Client: The target is a 4-fold beta flower domain-containing protein from the Bacteroidota/Chlorobiota group: MSRYEIRGQELYDQHRRKIATTRGQAIYDSENQRVAFIRGDDLFDTEERRMATLRGSDIYDAESIKVGSLSDVQDAIKGAAVGVMDVALWYCFVR

The starting nanobody, numbered sequentially, is: QVQLVETGGGLVQAGGSLRLSCAASGSLSRFFVVGWFRQAPGKEREFVATINRNLGDTYYADSVKGRFTISRDNGKNMVYLQMHSLKPEDTAIYYCAAAKINVPPSAEWYNYWGQGTQVTVSS

Predicted starting complex, target first:
């Protein structure tokens, strides 16, 4: 299941291709376009609509439905920690 | 700017089949999710099916499960909607849509849209 990897500010897929980068609170795709950002414990799209939130170890969508947990993130992504940016990369590119 | 183009719409008798195709002016691999939505006269644009880049996972609206299949051919840079057992209530304009990241299965979250292709199912 650890077919994705975070190395520094970069997310890699199972073929070791860079599929995202982070800079500050912003998330960029493989073409360096800004596609999302975090603020506090929340993940937003570029129109500032909240897509997900991290509460404790649980991840909820905009309708407060649990969509995963930090253990799901860490199982899927080698090098993932317990922060909302790790959740954001998982939600946007892995889940 | 990437443009999505749908083809394959038309008139078909109830019980018939059609395959819709979606092509992009650039690579579809840049999108995490590609999907189909439809809009019948006097109704809101509704979710039909999506396919994710990750393992090709698919999701369908209940009204089309078992009858429609979404698929992706990365080699041909195409996404398809194969429709079987068509009913008059499937009559709508069908739109291809895409997003660069995973998004909820509602039209307002998608940023890239085709112009639509008409599907008309007659009795």
């Amino acid at each position: 299941m650890s077919r994705y990897e975070i190395r520094g500010q970069e997310l890699y897929d199972q073929h070791r291709r860079k599929i995202a980068t982070t800079r500050g609170q912003a998330i960029y795709d493989s073409e360096n376009q800004r596609v999302a950002f975090i603020r506090g414990d929340d993940l937003f799209d570029t129109e500032e609509r909240r897509m997900a939130t991290l509460r404790g170890s649980d991840i909820y969508d905009a309708e407060s439905i649990k969509v995963g947990s930090l253990s799901d993130v860490q199982d899927a992504i080698k090098g993932a920690a317990v922060g909302v940016m790790d959740v954001a990369l998982w939600y946007c590119f892995v889940r | 700017q990437v443009q999505l183009v749908e083809t394959g719409g038309g008139l078909v008798q109830a019980g018939g089949s059609l395959r819709l195709s979606c092509a992009a002016s650039g690579s579809l691999s840049r999108f995490f999710v590609v999907g189909w939505f439809r809009q019948a006269p006097g109704k809101e644009r509704e979710f039909v099916a999506t396919i994710n880049r990750n393992l090709g996972d698919t999701y369908y609206a209940d009204s089309v499960k078992g009858r429609f299949t979404i698929s992706r051919d990365n080699g041909k840079n195409m996404v398809y909607l194969q429709m079987h057992s068509l009913k008059p209530e499937d009559t709508a304009i069908y739109y291809c849509a895409a997003a660069k990241i995973n998004v909820p299965p509602s039209a307002e979250w998608y940023n890239y849209w085709g112009q639509g292709t008409q599907v008309t199912v007659s009795s």

Consultant: All structures and binding effects here are predictions, so experiments might show something different.

Client: The first round mutates the binder's N to M at position 54, in CDR2. N54 hydrogen-bonds to target Y4 and the V94 backbone. Does the variant gain or lose affinity?

Consultant: It loses predicted affinity. Methionine rests against target I19, which apparently cannot repay the lost hydrogen bonds.

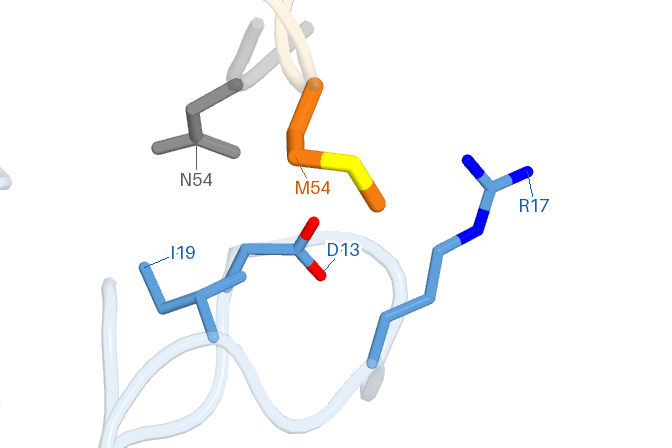
N to M at position 54, old binder overlaid on the new pose, with the old side chain gray, the new orange, and target D13, R17 and I19 blue. Dashes in these pictures mark polar contacts in a single prediction; the text goes by what most predictions agree on, which may be fewer bonds.

Client: Next come F to L at 32, N to E at 54 and V to A at 103. Besides N54's bonds, F32 packs against target F93 and V103 grazes M51. How does complex formation fare?

Consultant: It is predicted to be strongly disfavoured. No reliable pose emerges, and the blame cannot be divided.

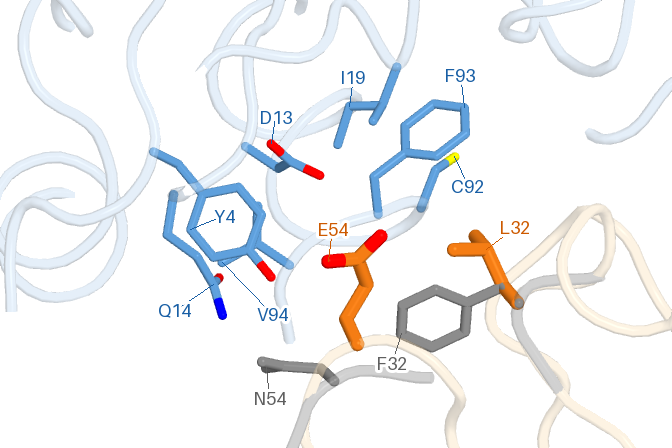
Mutations to E54 and L32, overlaid on the earlier pose near target Y4, F93 and V94.

Client: Take F to Y at 32, N to R at 102 and P to V at 104. F32 meets target F93, N102 bonds to the Y91 and C92 backbones, and P104 brushes Y91. True or false: binding changes little.

Consultant: False; modelled binding deteriorates sharply, with no dependable pose. Arginine may fit poorly at 102, but its effect isn't isolated.

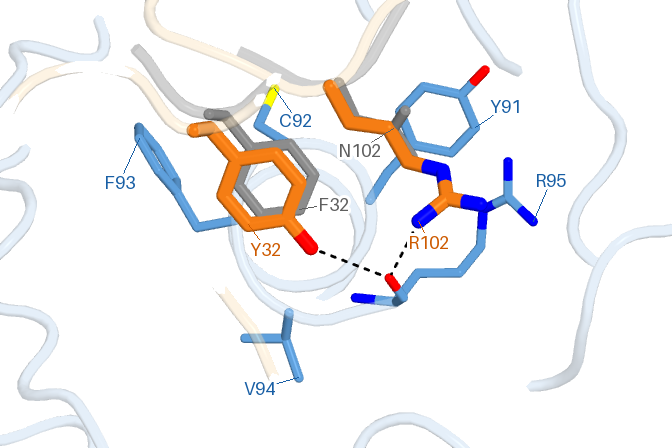
Mutations to R102 and Y32 near target Y91 through R95.

Client: Is N to L at 54, replacing the partner of target Y4 and V94, beneficial, detrimental or neutral?

Consultant: Detrimental, by prediction. Leucine finds no lasting contact. Like methionine, it lacks the amide that probably secures this loop.

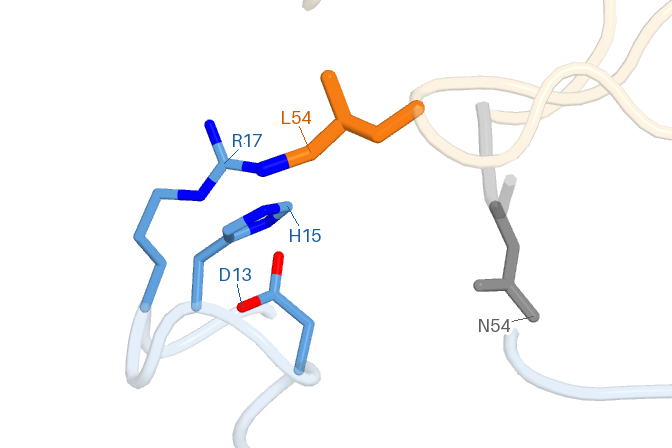
N to L at 54, old binder overlaid on the new pose, near target D13, H15 and R17.

Client: How do R to Y at 53, N to W at 102 and W to H at 109 affect recognition? R53 grazes target F93, N102 holds Y91 and C92, and W109 lies against D45, R49 and M51.

Consultant: Predicted recognition suffers badly. Without a trustworthy pose, crowding at 102 and lost packing at 109 are only guesses.

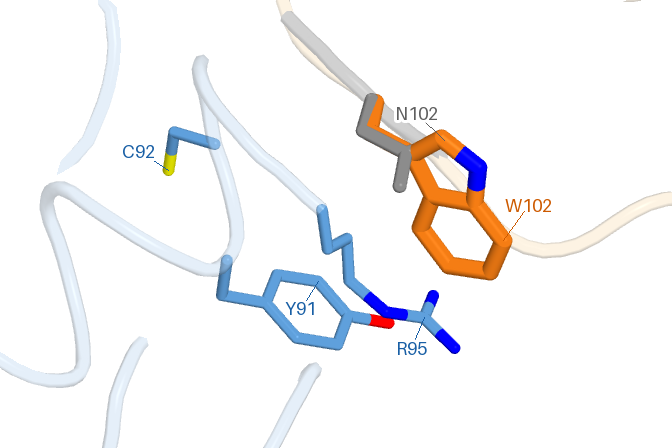
N to W at 102 near target Y91, C92 and R95.

Client: Which way does P to M at 104 shift affinity? This CDR3 proline only skims target Y91.

Consultant: Upward; predicted affinity rises, making this the current lead. Methionine reaches target A62 and E63, probably adding useful packing. Binder N102 trades its bond to the target's Y91 backbone for R95's, and binder W109 leaves D45.

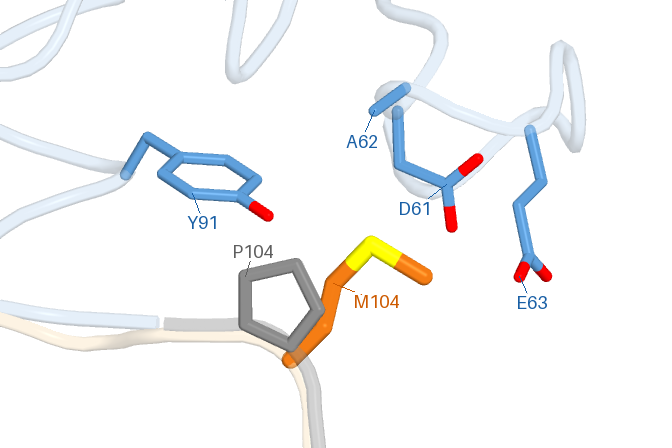
P to M at 104 near target A62, E63 and Y91.

Client: In CDR1, R30 forms a salt bridge with target E31. Does R to Y at 30 gain or lose affinity?

Consultant: It loses computed affinity. Tyrosine hardly reaches E31, and binder K100 loses its bridge there too, suggesting that positive charge matters here.

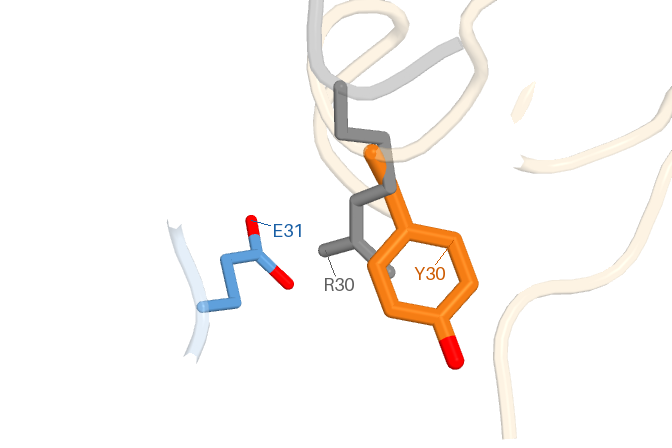
R to Y at 30 beside target E31.

Client: Predict complex formation for K to T at 100, M to I at 104 and E to Q at 108. K100 pairs with target D29 and E31, M104 contacts A62 and E63, and E108's backbone bonds to R49.

Consultant: It is expected to be heavily disfavoured. I104 keeps E63 and Q108 keeps the backbone bond, but short, neutral T100 forms no salt bridges, making it the likeliest cause.

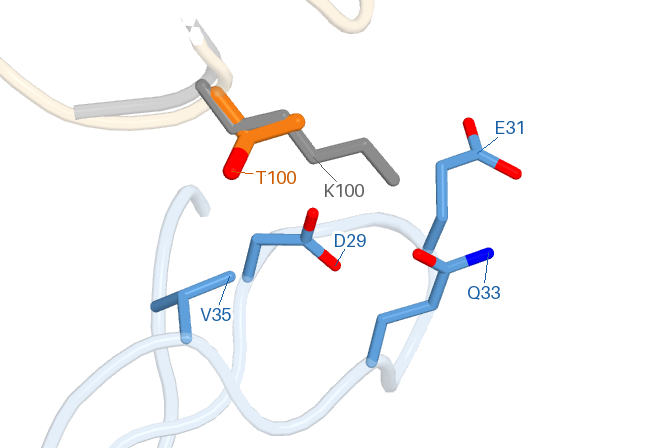
K to T at 100 near target D29, E31 and V35.

Client: Consider F to W at 32, N to G at 52 and E to W at 108. F32 meets target F93, N52 grazes R95, and E108 bonds to R49. True or false: little changes.

Consultant: False; predicted binding deteriorates. W32 adds packing with target I19, and W108 with R49, while binder R53 pairs with target D13 but nears positively charged R17. These contacts don't clearly explain the loss.

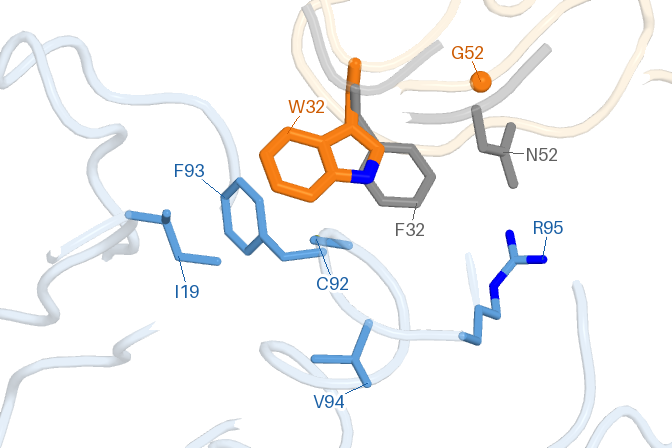
Mutations to W32 and G52 near target I19, F93 and R95.

Client: Choose a label for D to S at 57, a CDR2 position without stable target contact.

Consultant: Roughly neutral in the prediction, so it isn't kept. Serine also stays unengaged, although binder N54 and N102 gain bonds to the target's F93 and Y91 backbones, respectively.

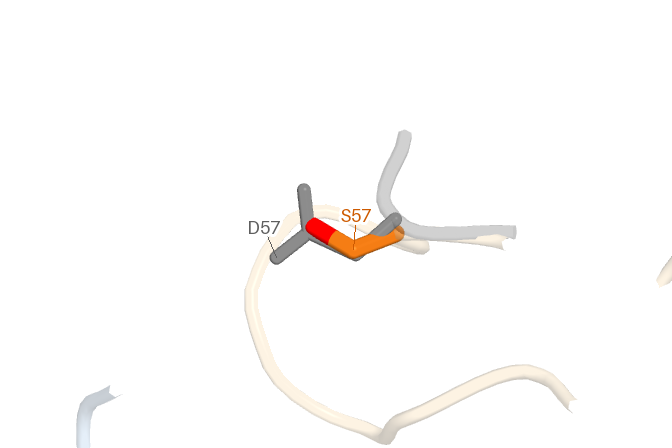
D to S at 57, with no target residue close enough to draw.

Client: What happens to recognition with R to S at 30, F to I at 32 and M to G at 104? R30 pairs with target E31, F32 meets F93, and M104 contacts A62 and E63.

Consultant: Modelled recognition suffers greatly. I32 still meets F93, but S30 loses the salt bridge, G104 disengages, and binder K100 leaves target V35. The losses probably accumulate.

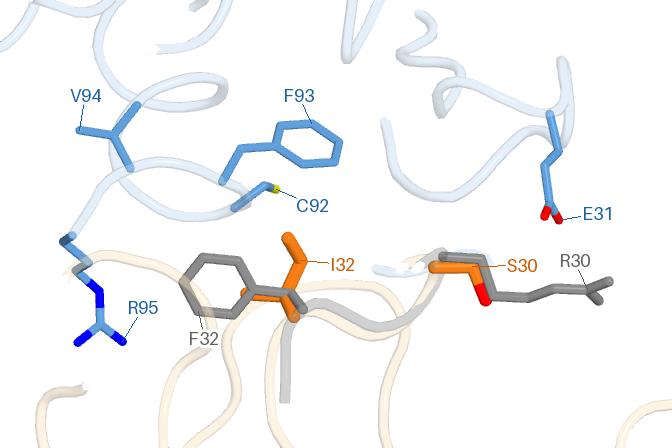
Mutations to I32 and S30 near target E31 and F93.

Client: Where does affinity go with L to R at 55, N to L at 102 and E to K at 108? L55 has no steady partner, N102 bonds to target C92 and R95, and E108 to R49.

Consultant: Upward, by prediction, and all three join the current lead. R55 bonds to the target's V94 and R95 backbones. L102 keeps the backbone bond to C92 and packs against C92, F93 and R95, while K108 keeps its backbone bond. Binder F32 also gains target I19, and N54 gains R95. A closer grip on the target's C-terminus may explain the improvement, though no mutation earns sole credit.

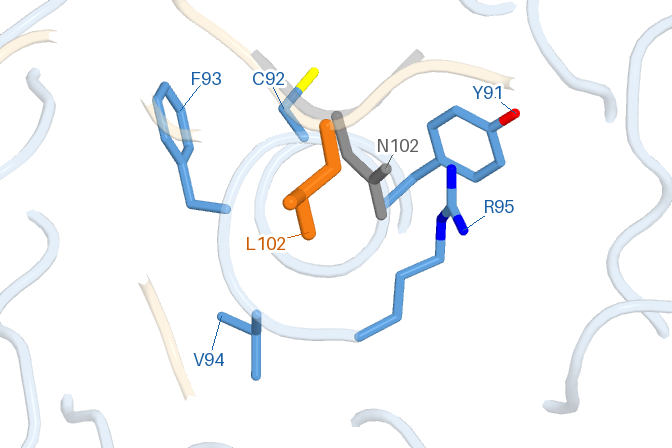
N to L at 102 near target C92, F93 and R95.

Client: True or false: Y to F at 110, which has no regular target contact, changes binding very little.

Consultant: True, as modelled; the current lead stands. Phenylalanine makes no steady contact either, so the hydroxyl seems dispensable.

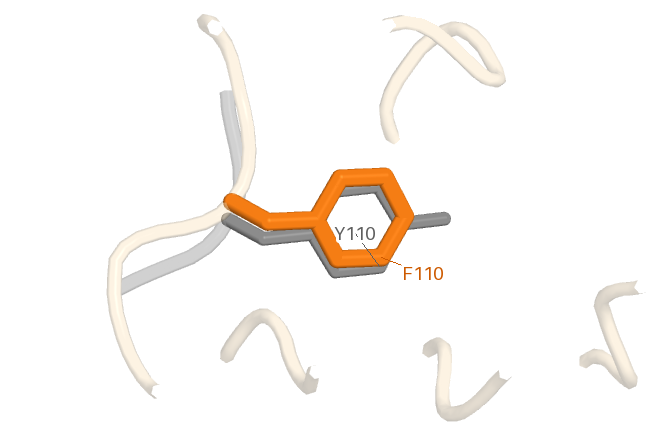
Y to F at 110, with no target residue within drawing range.

Client: Label this round: V to T at 33, M to N at 104 and Y to F at 110. Only M104 steadily touches the target, now at D61 and E63.

Consultant: Beneficial, by prediction, and all three enter the current lead. N104 hydrogen-bonds to target D61, while binder L102 adds packing with V94 and a backbone bond to R95. An amide plausibly suits the acidic loop, although T33 and F110, still unengaged, could help indirectly.

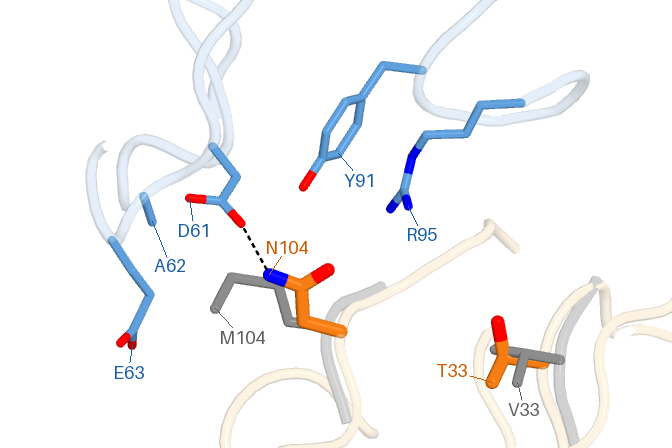
Mutations to N104 and T33, with target D61, E63 and R95.

Client: How does W to L at 109 affect recognition? The tryptophan covers target R49, M51 and A62.

Consultant: Predicted recognition suffers. Leucine only brushes target D45 and R49. Binder N104 and K108 lose their hydrogen bonds, and K108 sits near the like charge of R49. The broad ring probably braces this part of CDR3.

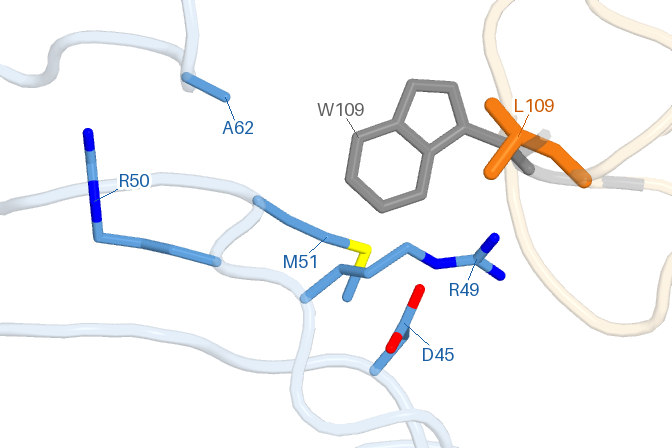
W to L at 109 near target D45, R49, M51 and A62.

Client: Which direction for F to L at 32, I to L at 101 and L to F at 102? F32 contacts target I19 and F93; I101 nestles among V35, M51, C92 and F93; L102 lines C92 through R95.

Consultant: Steeply downward in predicted affinity. The pose shifts: L101 keeps its partners, but L32 loses I19, and F102 retains only the C92 backbone bond. Binder R53 loses a salt bridge with target D13, and N54 its hydrogen bonds. The ring at 102 may be too bulky.

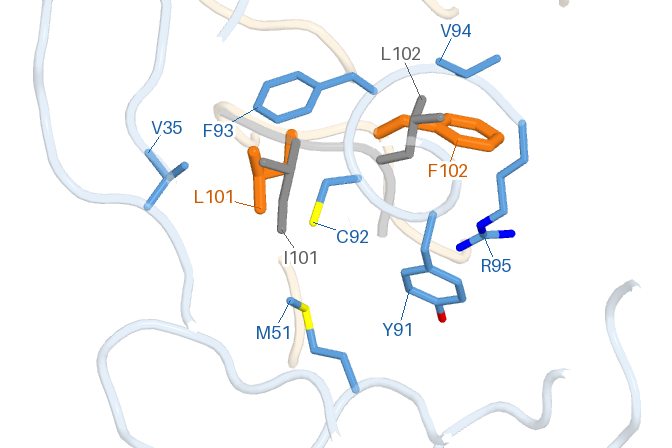
Mutations to F102 and L101 near target V35, M51, C92 and F93.

Client: V103 lightly touches target R95. Does V to S at 103 gain or lose affinity?

Consultant: It loses modelled affinity. Serine makes the same glancing contact, so the contacts don't explain it; perhaps branched valine helps shape the loop.

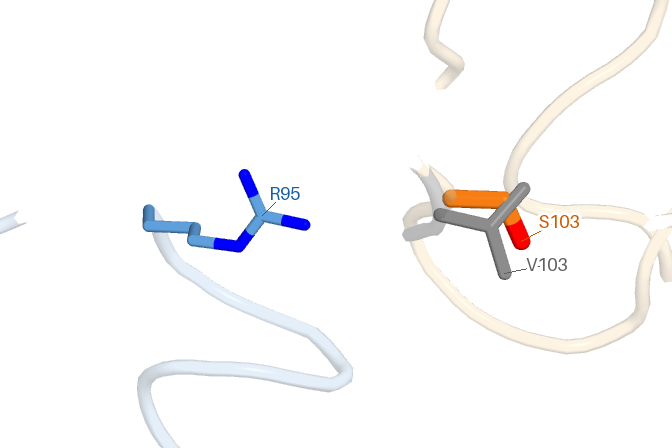
V to S at 103 beside target R95.

Client: Predict complex formation for K to G at 100, L to A at 102 and V to G at 103. K100 engages target D29, E31 and V35, L102 lines C92 through R95, and V103 skims R95.

Consultant: It is predicted to be severely disfavoured, with no credible pose. Trimming these side chains probably removes charge pairing and packing while loosening CDR3.

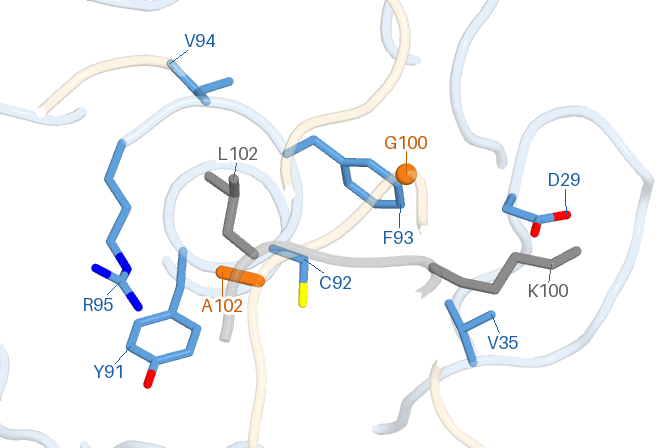
Mutations to A102 and G100 near target D29, V35, C92 and R95.

Client: Which design is best overall?

Consultant: The one carrying T33, R55, L102, N104, K108 and F110, predicted to bind far better than the start, with a confidently modelled interface: QVQLVETGGGLVQAGGSLRLSCAASGSLSRFFTVGWFRQAPGKEREFVATINRNRGDTYYADSVKGRFTISRDNGKNMVYLQMHSLKPEDTAIYYCAAAKILVNPSAKWFNYWGQGTQVTVSS

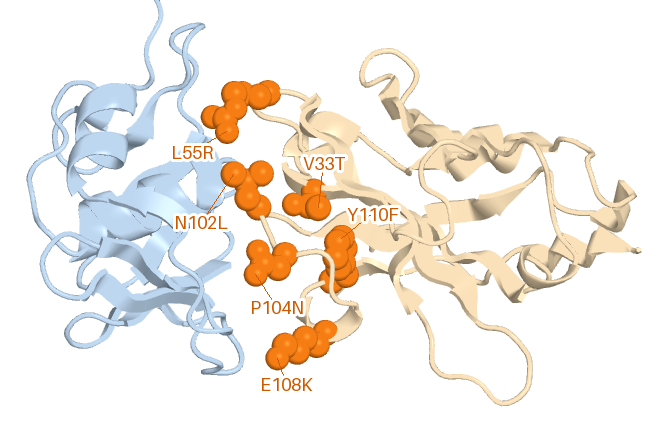
The final complex, target pale blue and binder pale orange, with mutated side chains as orange spheres.

Client: What does this target want from a binder?

Consultant: The predictions favour a hydrophobic centre, with binder F32, I101 and L102 around target F93, and a broad aromatic W109 over target R49 and M51. Around it they favour positive charges, with binder R30, K100 and R53 facing target E31, D29 and D13. Hydrogen-bond donors complete the interface: binder N54 and R55 for the target's C-terminal backbone, and N104 for target D61. Position 108 bonds through its backbone, so its side chain seems less constrained.

They discourage hydrophobic replacements at 54, tyrosine at 30, serine at 103 and leucine at 109. Removing the charge at 100, replacing F32 or putting a large ring at 102 also looks unfavourable, though that evidence comes only from combined mutations.